Client: The target is a serine/threonine protein kinase from Streptomyces.

Target sequence: MAKGDVPSAFLGSWSTTISNASGNNTRSLVIKQGRIGDDVLILVADGPTASGSYHCVFTAPLDAVSSDGGRLKLGPSTVTSGVPMSSCAPGSTSTLTLEGDDALRRVNSEDGEGLTYTR

Starting minibinder sequence: GRRIVETPAESERLYRRYRREIREMIRRGKGIPPDRLQEAIREIIERLPVSDELRQRLLQALVRLFNPQ

Consultant: Every structure and effect on binding here is a computed prediction, presumably a reasonable guess, and none is a measurement.

Client: The first round is L65K. The binder's L65, in helix 3, rests against the target's E113. What do you predict for target engagement?

Consultant: Probably far weaker engagement, so the starting design remains the current lead. The variant finds no reliable placement on the target. Lysine might seem to suit a neighbouring glutamate, but leucine's hydrophobic packing may be needed to seat this helix.

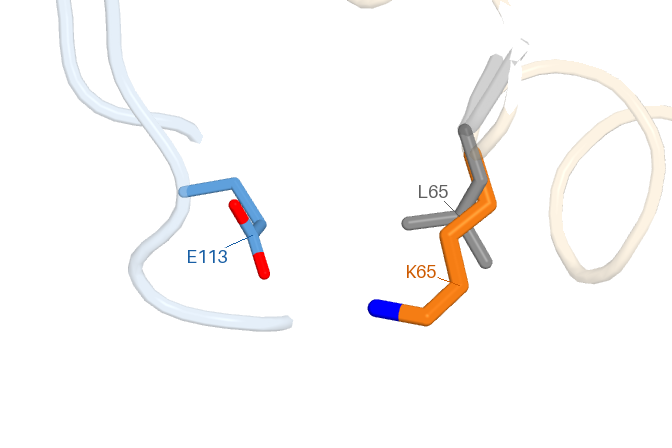
L65K beside target E113, with the old side chain gray, the new one orange and target residues blue. Throughout, dashed lines are the polar contacts of just the one model drawn; the discussion ignores those that don't recur across predictions.

Client: The binder's terminal Q69 touches target L43 and F58, hydrogen-bonds to the backbone of target A89, and uses its own backbone to bond with target Y117. Would binding suffer with Q69E?

Consultant: No, it is predicted to hold about steady, and the lead keeps Q69. Glutamate still touches L43 and F58, hydrogen-bonds to the target's S77 and G91 backbone, and forms a salt bridge with its R106. These gains may just offset losing the original bonds and the contact between binder P68 and target L115.

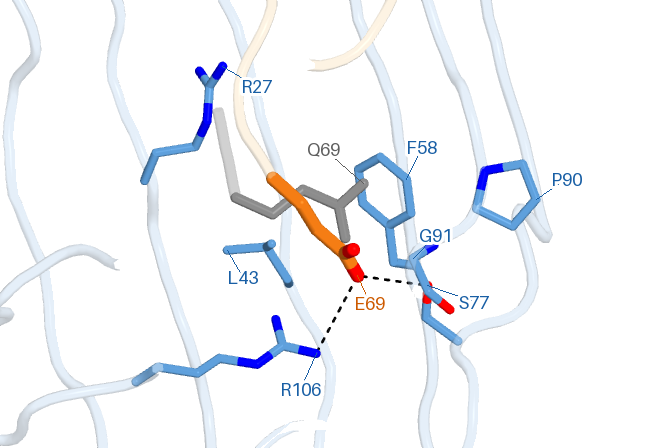
Q69E among target L43, F58, S77, G91 and R106.

Client: True or false: Q69W, at that same spot against target L43 and F58, strengthens binding.

Consultant: False; predicted binding gets much weaker. No convincing complex emerges, perhaps because tryptophan is too bulky for a site that accepts glutamine and glutamate.

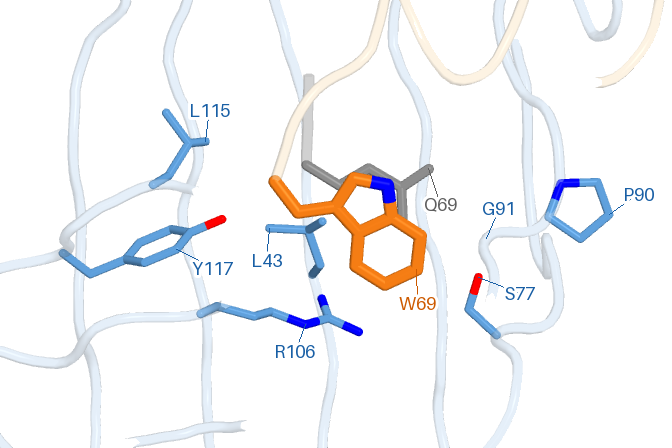
Q69W with target L43, R106, L115 and Y117.

Client: In binder helix 1, R23 forms a salt bridge with target E113. Is complex formation favoured or disfavoured by R23M?

Consultant: Neither; modelled formation is essentially unaffected, and R23 stays. Methionine only grazes E113, and binder L65 loses its contact with that residue. The salt bridge itself appears dispensable, at least with a long, flexible replacement.

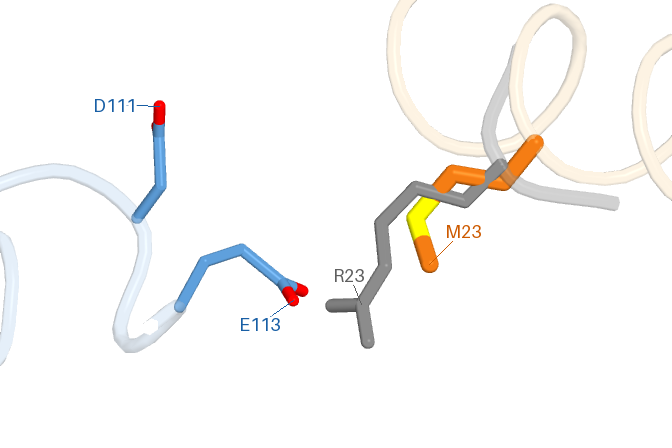
R23M near target D111 and E113.

Client: Binder L65 lies against target E113, while binder N67, in the tail, touches target Y54 and hydrogen-bonds to the backbone of target S87. How does L65F+N67D look for binding?

Consultant: Poor; computed binding deteriorates sharply, and no dependable bound arrangement appears. The ring might crowd position 65, or the new charge might be costly beside Y54, but the two effects cannot be separated.

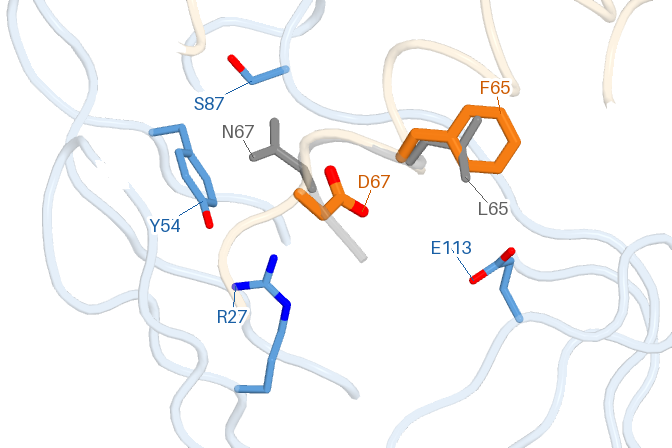
L65F+N67D laid onto the earlier design's pose, with target R27, Y54, S87 and E113.

Client: The binder's P68 nestles against target I18 and L115, and its backbone hydrogen-bonds to target R27. Could P68V boost binding?

Consultant: No, it is expected to reduce binding. Valine touches target E113, G114 and L115, giving up I18 and R27. Binder P34, R57 and V63 also lose contacts, which suggests that proline's ring holds the tail in a shape that helps seat the rest.

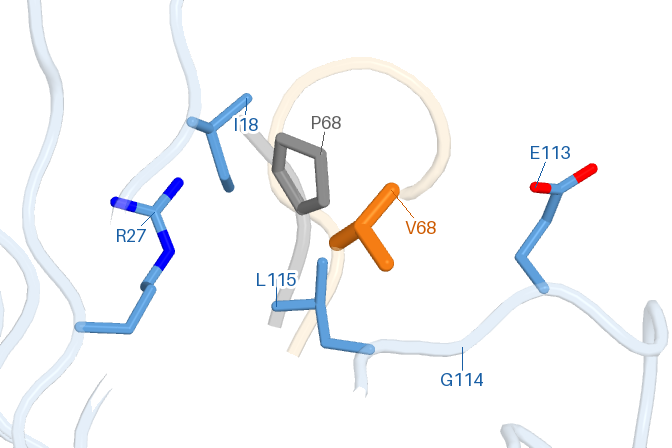
P68V with target I18, R27, E113, G114 and L115.

Client: Predict the consequence of Q69M, replacing the binder glutamine that lies against target L43 and F58.

Consultant: Probably much weaker engagement, with no trustworthy docking position. Methionine is close to glutamine in size, so bulk cannot be the whole story here. Like tryptophan, it lacks the side-chain oxygen that glutamine and glutamate offer, and the site seems to need such a polar tip.

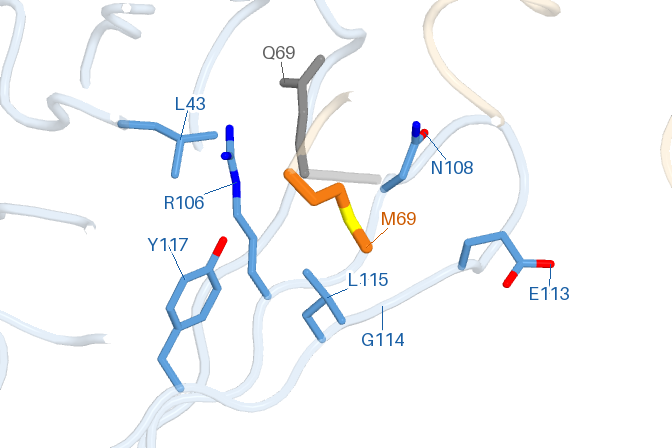
Q69M with target L43, R106, N108, L115 and Y117.

Client: If R23I replaced the binder arginine that pairs with target E113, would binding suffer?

Consultant: Yes, it is predicted to suffer badly, and the binder's placement becomes uncertain. Methionine removes the same charge harmlessly, so shape is the likelier cause. Isoleucine branches next to the backbone and may fit this helical position poorly.

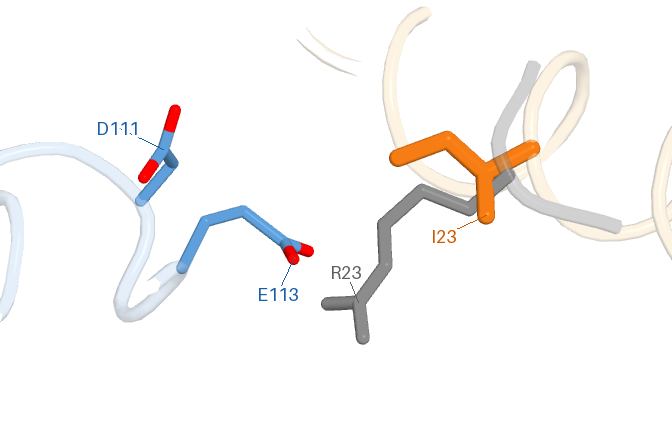
R23I laid onto the earlier design's pose, near target D111 and E113.

Client: In binder helix 2, D35 touches target A50 and hydrogen-bonds to its backbone. True or false: D35I strengthens binding.

Consultant: False; modelled binding gets weaker. Isoleucine touches target S22, P48, T49 and A50, while binder Y15 and R19 gain interactions with target E110 and R19 stops packing against target D111. The hydrogen bond to A50 is gone, and broader nonpolar contact apparently cannot replace aspartate's polar fit to this loop.

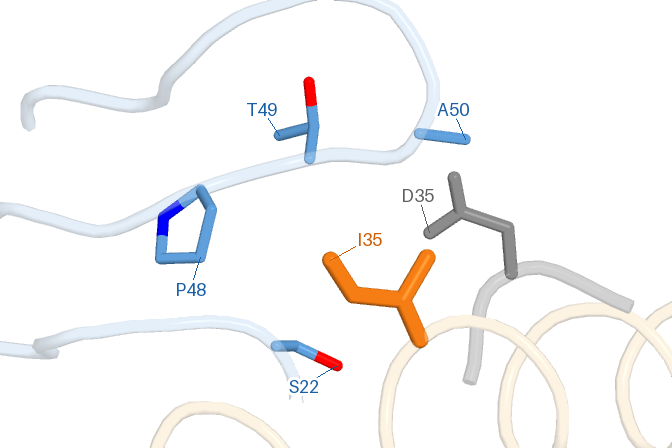
D35I beside target S22, P48, T49 and A50.

Client: Q60, in binder helix 3, leans on target P90. Is complex formation favoured or disfavoured by Q60H?

Consultant: Favoured in the prediction, and this becomes the current lead. Histidine covers target A89 as well as P90, and binder Y15 gains a hydrogen bond to target D111. A flat ring plausibly lies against this small, nonpolar stretch of loop better than flexible glutamine does.

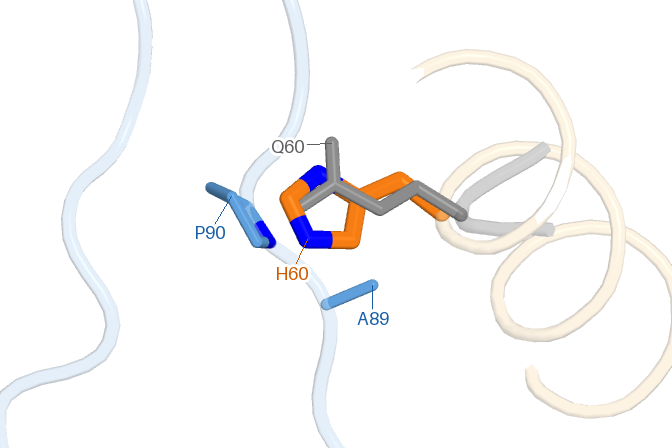
Q60H against target A89 and P90.

Client: With H60 carried forward, how does V63A look? That valine in binder helix 3 sits against target S87, C88 and A89.

Consultant: Poor; predicted binding deteriorates. Alanine hardly reaches A89. Binder P33, R36 and N67 pick up contacts, but Y15 lets go of target E110 and D111, and R19 of target E113. Valine's bulk probably props the binder at a suitable angle against the loop.

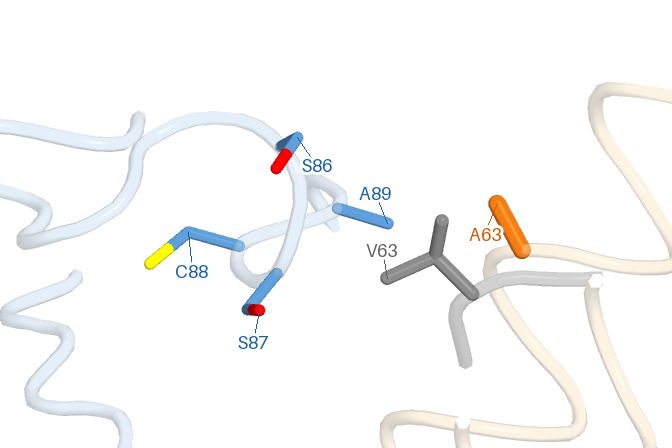
V63A with target S86, S87, C88 and A89.

Client: R19, in binder helix 1, forms salt bridges with target D111 and E113, and binder P68 meets target I18, L115 and R27. Could R19K+P68R boost binding?

Consultant: No, it is expected to reduce binding greatly. Lysine pairs with target E110 instead. R68 keeps R27 and L115 and bonds to the backbone of target G114, but loses I18. Despite gains at binder R36 and Q69, its Y15 and R23 lose their acidic partners. Helix 1 may be losing its hold, though neither substitution can be blamed alone.

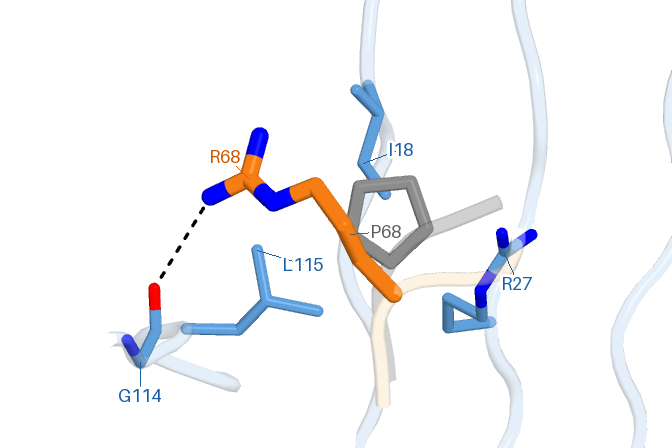
P68R, from R19K+P68R, with target I18, R27, G114 and L115.

Client: What do you predict for R23F, which puts a ring where the binder has its salt bridge to target E113?

Consultant: Probably far weaker engagement. Phenylalanine merely brushes E113, binder R19 loses its bridge to that residue, and binder Y15 and R64 lose polar links to target D111. A rigid ring seems to disturb the surrounding network in a way that pliable methionine avoids.

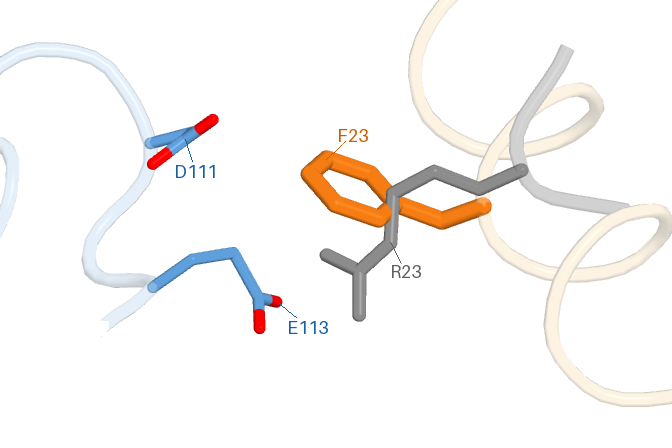
R23F near target D111 and E113.

Client: Binder N67 touches target Y54 and bonds to the backbone of target S87. If N67F were made, would binding suffer?

Consultant: No, computed binding actually improves, so F67 joins H60 in the current lead. Phenylalanine lies against both Y54 and S87. The hydrogen bond to S87 disappears, as does the one from binder D35 to target A50, but aromatic packing against the tyrosine plausibly outweighs those losses.

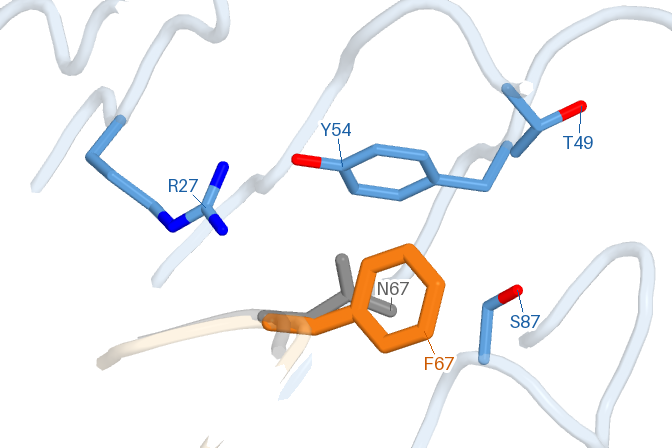
N67F with target R27, T49, Y54 and S87.

Client: Binder R19 pairs with target D111 and E113, and binder R23 also with E113. True or false: R19E+R23P strengthens binding.

Consultant: False; predicted binding gets far weaker, with no credible complex. Glutamate would be repelled by the acidic patch, and proline tends to break a helix. Either or both could be responsible.

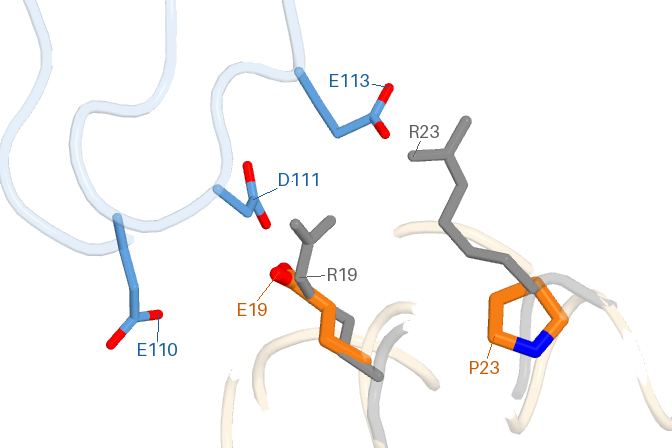
R19E+R23P laid onto the earlier design's pose, facing target E110, D111 and E113.

Client: The binder's F67 now rests on target Y54 and S87. Does F67M favour or disfavour complex formation?

Consultant: It is strongly disfavoured in the prediction, so F67 stays. The variant has no well-defined position on the target. Hydrophobicity alone seems insufficient, since methionine offers neither phenylalanine's flat ring nor asparagine's hydrogen bond.

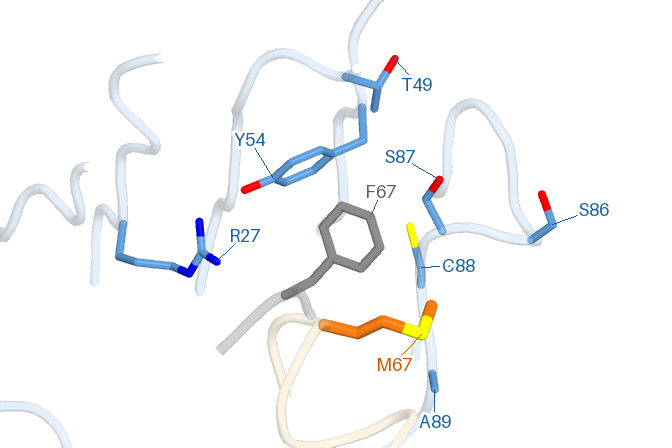
F67M with target R27, T49, Y54 and S86 to A89.

Client: Q56 and F66, both in binder helix 3, make no lasting contact with the target. How does Q56T+F66L look for binding?

Consultant: Promising: modelled binding improves, and the lead takes both substitutions. Neither new residue holds on to the target either. Elsewhere, binder P33, P34 and D35 gain contact with target A50, N20 and T49 respectively, while binder R64 loses target G91. The binder's helices may settle differently, but the contacts give no clear explanation, and neither substitution can be credited alone.

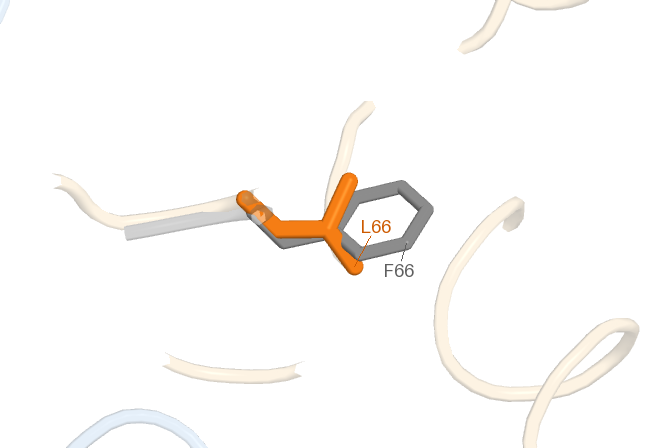
F66L, from Q56T+F66L, with no target residue close enough to be drawn.

Client: Which design comes out best overall?

Consultant: The one carrying Q56T+Q60H+F66L+N67F. It is predicted to bind far better than the starting design, with a confidently modelled interface.

Final sequence: GRRIVETPAESERLYRRYRREIREMIRRGKGIPPDRLQEAIREIIERLPVSDELRTRLLHALVRLLFPQ

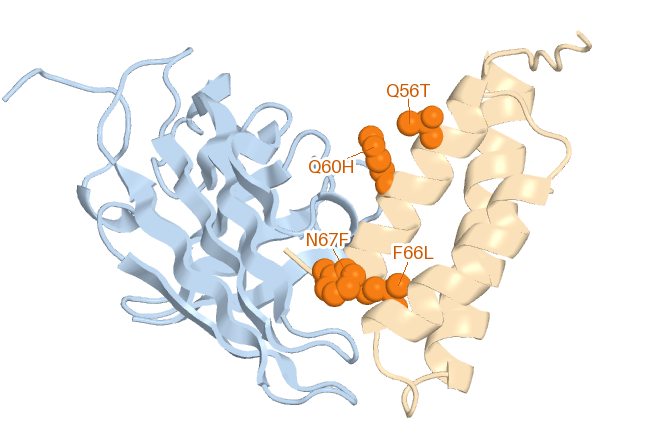
The whole final complex, with the target pale blue, the binder pale orange and the side chains of Q56T+Q60H+F66L+N67F as orange spheres.

Client: What does this target want from a binder?

Consultant: The predictions favour close packing along the target's S87 to P90 loop and Y54, supplied by histidine at binder position 60, valine at 63 and phenylalanine at 67. In the rest of the tail, they favour proline at 68 against target I18 and L115, and glutamine or glutamate at 69, whose stem meets target L43 and F58 while its tip makes polar bonds.

The target's acidic E110, D111 and E113 are met by binder Y15, R19, R23, R57 and R64, with L65 packed alongside, although 15, 57 and 64 are never varied. Position 23 can give up its charge for flexible methionine. Aspartate at binder position 35 suits the target loop around A50, and T56 with L66 appears to help indirectly.

The predictions argue against isoleucine or phenylalanine at 23, isoleucine at 35, alanine at 63, lysine at 65, methionine at 67, valine at 68 and hydrophobic replacements at 69. They also disfavour an acid at 19 combined with proline at 23. Extra contacts at one position are a poor guide when they cost a well-placed polar group or unsettle the rest of the interface.